# Tuning a nanobody against a Nonomuraea histidine kinase

The target was a signal transduction histidine kinase from Nonomuraea, or possibly one domain of it.

Target sequence: MRGGRSLAETLGEDLDEWSARTGITVETWALPDHDVPPRLADGIRRALREALANVERFSRPRVVSVAITVSPSGLRMTVADDGEGTGWELAGLRAVFAELGGRVSANHLPGQGTTLTGVVARAR

Starting nanobody, numbered sequentially rather than by an antibody scheme: QVQLVESGGGSVQAGGSLRLSCAASGSTVSDLFVGWYRQAPGKQRELVAAILDNGSTGYADFVKGRFTISRDNAKNTVYLQMNSLKPEDTAVYYCKAMYDGEGYGGAFISYWGQGTQVTVSS

Folding the sequences together gives this model.
């Protein structure tokens, strides 16, 4: 058993607290299965916070699905909601991903909702 | 375009096991996010377990340690192994497939199966 809380436990707690406050259901598809360097962990948490703020403010969905993975090929974050709102403000998310050396975009598909996709490729 | 057929449901006593199958057609299952959901009477449908295209998995807290999701690419099928079943696991179980939104212009396009009943008796 690792001492302290893992990244997955920390992200899970962040999601639970957000869900309880907003009443929006969170479906967690994947969280990182290992710890990462602190700067990357902080970046992931900030990115998630910014994405969830957009969901809350602009999409107003019933459900948001979250998938966050870190692998040798890099970080991938997917946040998808079933809301009809479209006015996401990406400046904060773009700033976080730029600091990590990655990129982010959000796309809305009528009848499916809005999907945010963020990626950070890793050099070996 | 993607079609999903669930199977493996049935009745079992508490403490028992079942293995659910989600057979996909119209797309290669390793290109999809696949999730198992359940809906108990009077409750909302809820995510139970998921497997991503890259093989990463996730589980709801209420099933962690008891259920295992897996994928057999040769059979184009995702499985849910359910052990130590409890009466509160009684529900219709659905699989859902989605493409990820990783590419430019990509978005989740999702597909649902028709469901398979699981009944756990005391």
């Amino acid at each position: 058993m690792r001492g302290g809380r893992s990244l997955a436990e920390t992200l899970g707690e962040d999601l639970d607290e957000w869900s309880a406050r907003t009443g929006i259901t969170v479906e967690t598809w994947a969280l990182p299965d290992h710890d990462v360097p602190p700067r990357l962990a902080d970046g992931i948490r900030r990115a998630l916070r910014e994405a969830l703020a957009n969901v809350e403010r602009f999409s107003r969905p019933r459900v948001v699905s979250v998938a966050i993975t870190v692998s040798p090929s890099g970080l991938r974050m997917t946040v998808a909601d079933d809301g009809e709102g479209t006015g996401w403000e990406l400046a904060g998310l773009r700033a976080v991903f730029a600091e990590l050396g990655g990129r982010v975009s959000a796309n809305h598909l009528p009848g499916q909702g809005t999907t945010l996709t963020g990626v950070v490729a890793r050099a070996r | 375009q993607v079609q999903l057929v669930e199977s493996g449901g049935g009745s079992v006593q508490a403490g028992g096991s079942l293995r659910l199958s989600c057979a996909a057609s119209g797309s290669t299952v390793s290109d999809l996010f696949v999730g198992w959901y359940r809906q108990a009477p009077g409750k909302q449908r809820e995510l139970v377990a998921a497997i991503l295209d890259n093989g990463s998995t996730g589980y709801a807290d209420f099933v962690k340690g008891r259920f295992t999701i897996s994928r057999d690419n040769a059979k184009n099928t995702v499985y849910l192994q359910m052990n130590s079943l409890k009466p509160e696991d009684t529900a219709v179980y659905y699989c859902k497939a989605m493409y990820d939104g990783e590419g430019y212009g990509g978005a989740f396009i999702s597909y649902w199966g028709q469901g398979t009943q699981v009944t756990v008796s005391s």

Every structure and change in binding described here was computed, not measured.

## 1. A50M

The A50M variant showed greatly reduced predicted binding to the target. In the starting design, the small methyl group of A50, in the nanobody's CDR2, rested against target W29. With methionine there, the nanobody could not be placed reliably on the target. The longer side chain probably had no room beside the tryptophan.

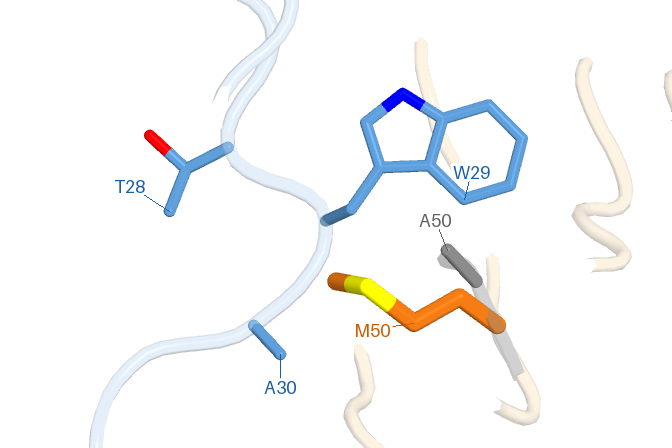
A50M, with the old side chain in gray, the new one in orange, and target T28, W29 and A30 in blue. Only one of the repeated predictions is pictured each time, with dashes for its possible hydrogen bonds; the text counts only contacts that most of the models share.

## 2. A50E

Put simply, A50E was predicted to make this binder stick far less tightly. Again, no dependable bound structure emerged. Glutamate would bring a negative charge against the ring of target W29, but since neutral methionine also fared badly, size was the simpler explanation.

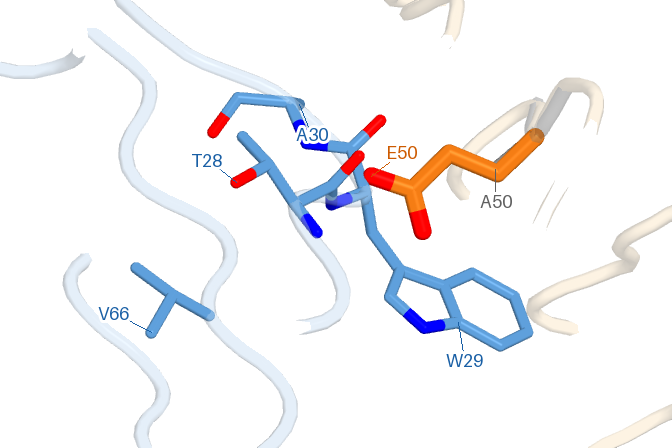
A50E laid onto the earlier design's pose, beside target T28, W29, A30 and V66.

## 3. F33R

F33R yielded a binder expected to grip about as firmly as the running best, which remained the starting design. F33, in CDR1, lay against target W29 and R76. Arginine kept the tryptophan contact and formed a hydrogen bond to target T78, but put its positive charge near that of target R76.

Elsewhere, binder N54 gained a hydrogen bond to target T69 and binder G105 a backbone hydrogen bond to target N107, while binder F108 lost contact with target A80. The gains and penalties may have cancelled out.

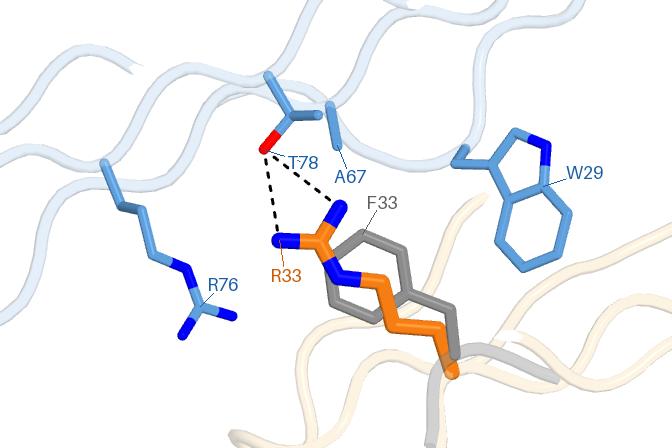
F33R with target W29, A67, R76 and T78.

## 4. L52W

The L52W variant showed much weaker binding in the prediction. L52, in CDR2, had nestled against a nonpolar patch formed by target W29, A30 and A67. Tryptophan is also hydrophobic, but its rigid double ring was probably too large for the space, and the complex could no longer be modelled with confidence.

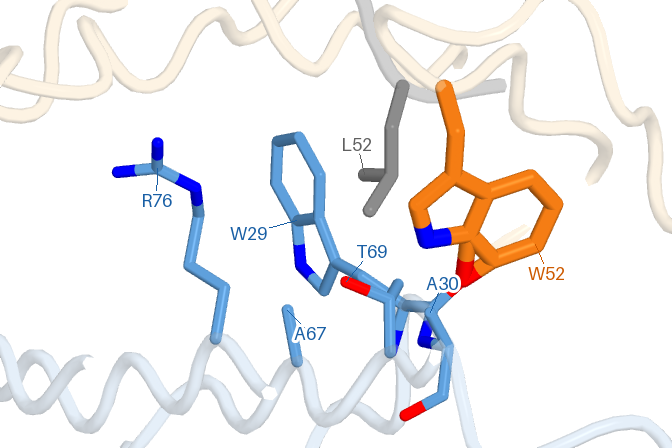
L52W with target W29, A30, A67, T69 and R76.

## 5. T57Y

T57Y left the binder predicted to stick much as before, and was not kept. This CDR2 position only grazed target W29, whether it held threonine or tyrosine, so the added ring found little to lean on. The hydrogen bond from binder N54 to target T69 appeared again, without evident benefit.

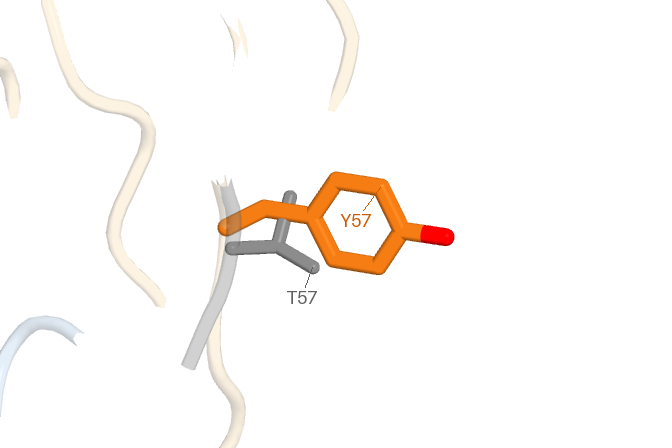
T57Y, with no target residue close enough to be drawn.

## 6. G35Y

G35Y yielded a binder with a far weaker computed grip than the running best. G35, in CDR1, sat just within reach of target W29, and the tyrosine variant had no convincing bound arrangement. Glycine has no side chain, so its value here may have been the space it left for the target's tryptophan.

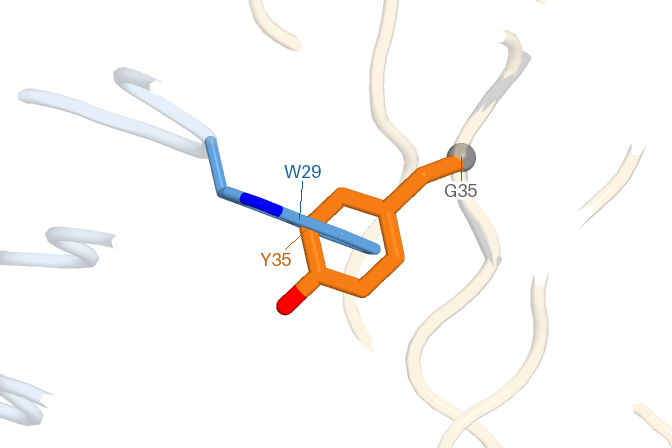
G35Y laid onto the earlier design's pose, next to target W29.

## 7. F33L

The F33L variant showed reduced predicted binding. Leucine still touched target W29 but lost the contact with target R76, and a hydrogen bond gained between binder N54 and target T69 did not compensate. Phenylalanine and arginine both end in flat groups and reach farther than leucine, which may be why they suited this site better.

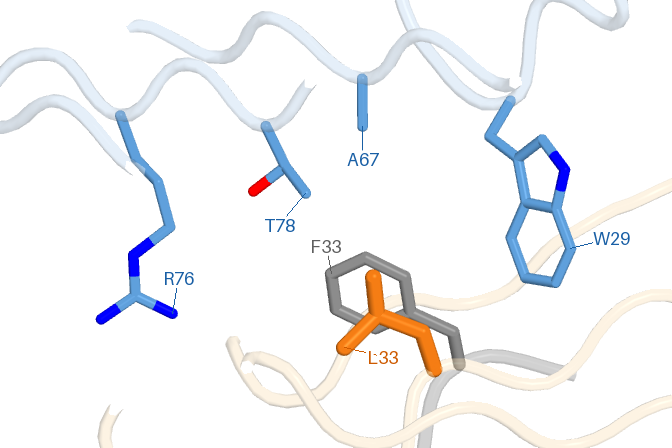
F33L with target W29, A67, R76 and T78.

## 8. I109V

In short, I109V was expected to leave the binder sticking about as tightly as before. Binder I109, in CDR3, leaned on target L109, whereas valine, one carbon smaller, only brushed target L109 and Q112. That contact apparently contributed little. The running best kept its isoleucine.

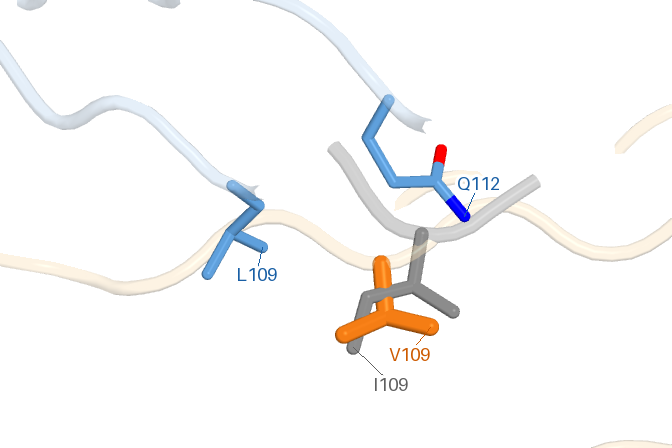
Binder mutation I109V with target L109 and Q112.

## 9. F33Y

F33Y gave a binder modelled to grip about as firmly as the running best, and was not carried forward. Tyrosine kept an aromatic ring on target W29 and traded the contact with target R76 for packing and a hydrogen bond with target T78. This fitted the idea that a long side chain with a flat group was enough here.

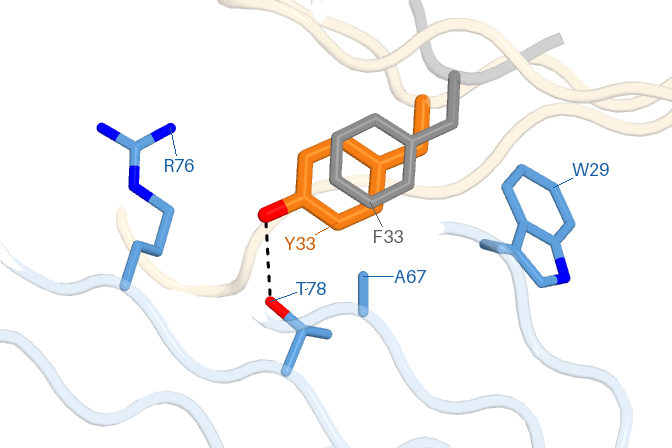
F33Y with target W29, A67, R76 and T78.

## 10. G35L

The G35L variant showed sharply reduced computed binding. Glycine's light touch on target W29 gave way to a complex with no reliable structure. Leucine is smaller than tyrosine and often pairs well with tryptophan, which pointed to crowding more than to mismatched chemistry.

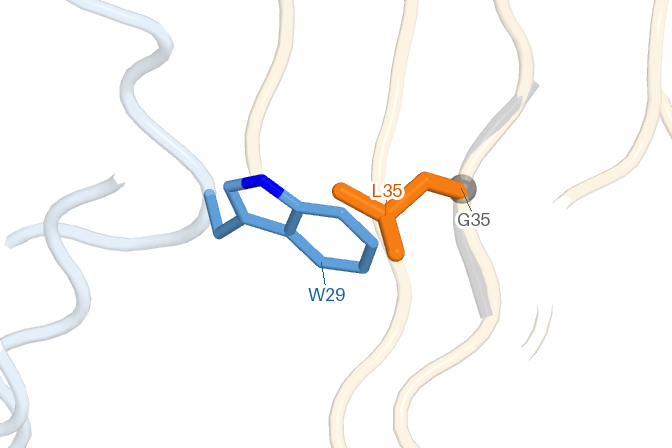
G35L overlaid on the earlier design's pose, with target W29.

## 11. G35V

Put simply, G35V was predicted to make the binder stick far less tightly. Even valine left its placement on the target uncertain. With all three replacements faring badly, the likeliest reading was that target W29 needed the gap above the glycine.

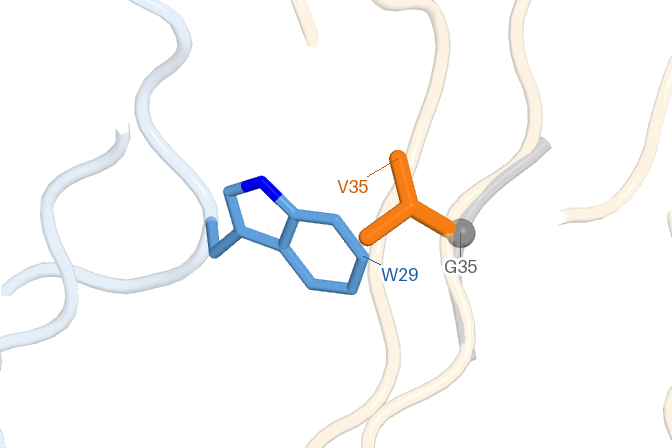
G35V superimposed on the earlier design's pose, beside target W29.

## 12. S56A

S56A yielded a binder predicted to grip more firmly than the starting design, and it became the running best. Both serine and alanine at this CDR2 position made only glancing contact with target T69, so the contacts did not explain the gain. Removing a hydroxyl can help where it is partly shielded from water and lacks a partner, but that was only a possibility here.

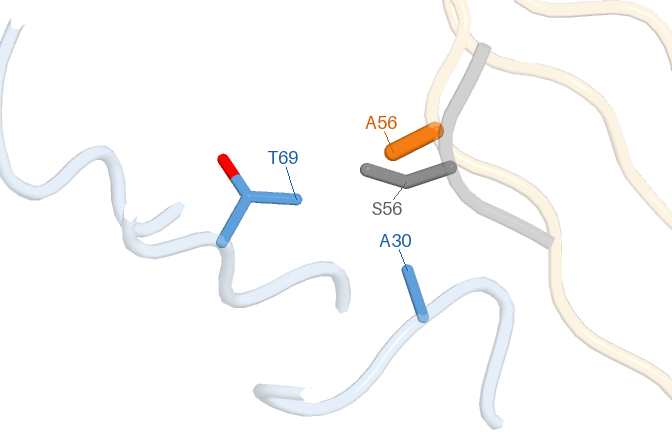
S56A with target A30 and T69.

## 13. L52R

The L52R variant, built on S56A, showed greatly reduced predicted binding and was dropped. Where leucine had covered target W29, A30 and A67, arginine gave no trustworthy complex. A positive charge on a nonpolar patch near target R76 was probably unfavorable, although the earlier tryptophan result suggested that size alone could be enough.

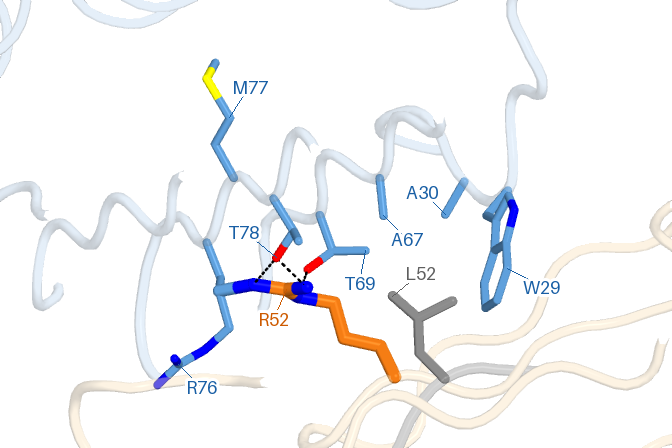
L52R with target residues including W29, A30, A67 and R76.

## 14. L52I

L52I made the binder stick more tightly in the prediction, and it joined S56A in the running best. Isoleucine stayed against target W29 but gave up target A30 and A67, while binder F33 lost its contact with target R76.

These losses did not account for an improvement. Isoleucine matches leucine in size and hydrophobic character but branches closer to the backbone, so it may have fitted more comfortably beside the tryptophan.

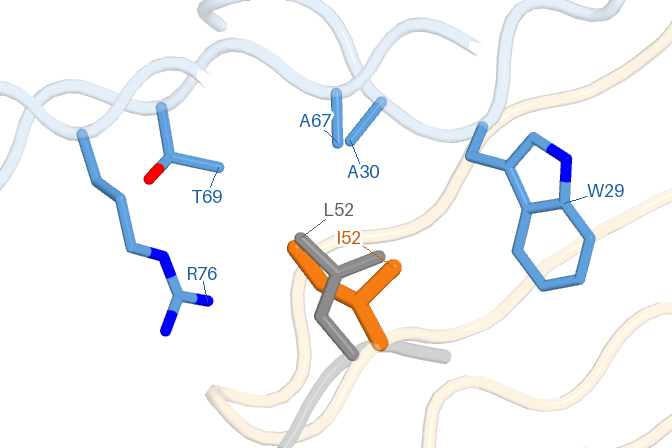
L52I with target W29, A30, A67, T69 and R76.

## 15. A56L

A56L yielded a binder expected to grip less firmly than the running best, so alanine stayed. Alanine had only skimmed target A30 and T69, whereas leucine pressed against target A30 and D33.

However, hydrogen bonds present in the running best disappeared: one from binder N54 to target T69, and one between the backbones of binder G58 and target W29. Leucine may have made its new contacts at the cost of pushing CDR2 out of position.

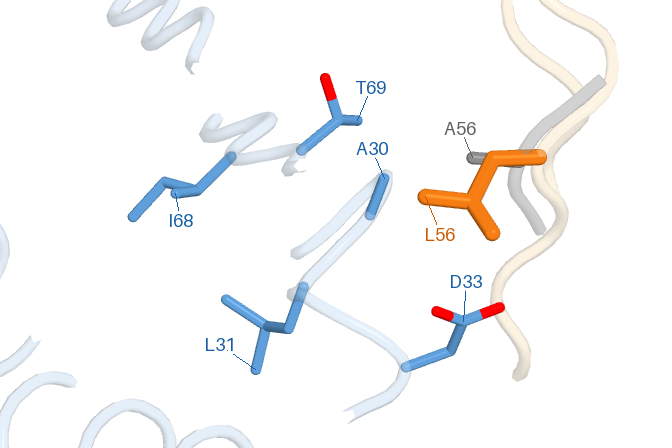
A56L with target A30, L31, D33, I68 and T69.

## 16. A107V

The A107V variant showed improved predicted binding and became the running best. Binder A107, in CDR3, had touched only target L109, while valine also reached target N107 and H108. Its extra methyl groups probably covered this strand more fully, outweighing the contacts lost between binder F108 and target A80 and between binder I109 and target L109.

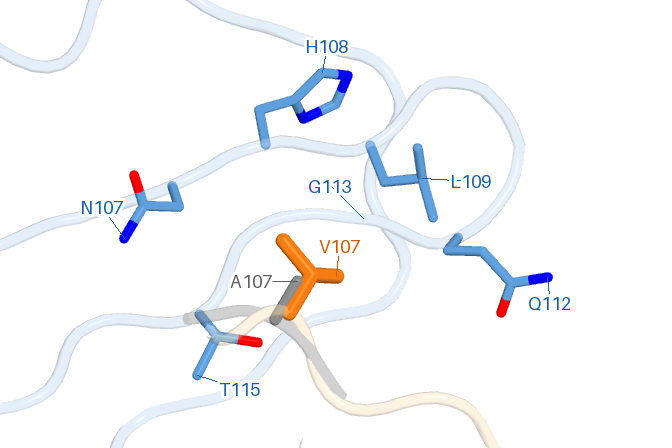
Binder mutation A107V with target N107, H108, L109 and their neighbors.

## What this target wants from a binder

The best design overall carried L52I, S56A and A107V, and its predicted binding was far better than that of the starting nanobody.

Final sequence: QVQLVESGGGSVQAGGSLRLSCAASGSTVSDLFVGWYRQAPGKQRELVAAIIDNGATGYADFVKGRFTISRDNAKNTVYLQMNSLKPEDTAVYYCKAMYDGEGYGGVFISYWGQGTQVTVSS

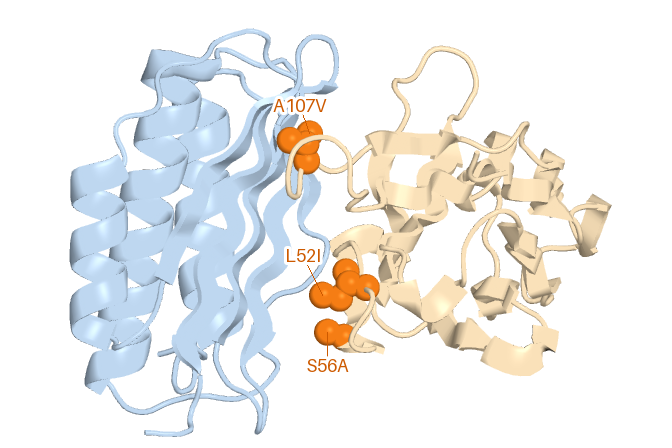
The final complex, with the target in pale blue, the binder in pale orange and the mutated side chains as orange spheres.

Above all, the predictions favored a close-fitting, mostly hydrophobic cradle for target W29, formed by binder F33, Y37, L47, A50, I52 and M98. They preferred glycine at binder position 35, alanine at 50 and a medium-sized aliphatic residue at 52, with isoleucine the best of those tried. Position 33 accepted phenylalanine, tyrosine or arginine, but did less well with leucine.

Polar contacts surrounded this cradle: binder Y37 with target E27, binder N54 with target T69, the backbones of binder G58 and target W29, and a salt bridge from binder D53 to target R76. Those binder residues were never mutated, so their individual worth was untested. Nearby, at binder position 56, small nonpolar alanine was favored over both serine and leucine.

CDR3 held a second patch, with binder V107 along target N107 to L109, binder F108 on target T78 and T115, and backbone hydrogen bonds from binder G105 and F108. Here the predictions favored valine over alanine at binder position 107, and accepted either isoleucine or valine at 109.

The changes they most disfavored were larger side chains, charged or neutral, at binder positions 35, 50 and 52, where the target's tryptophan appeared to need the room.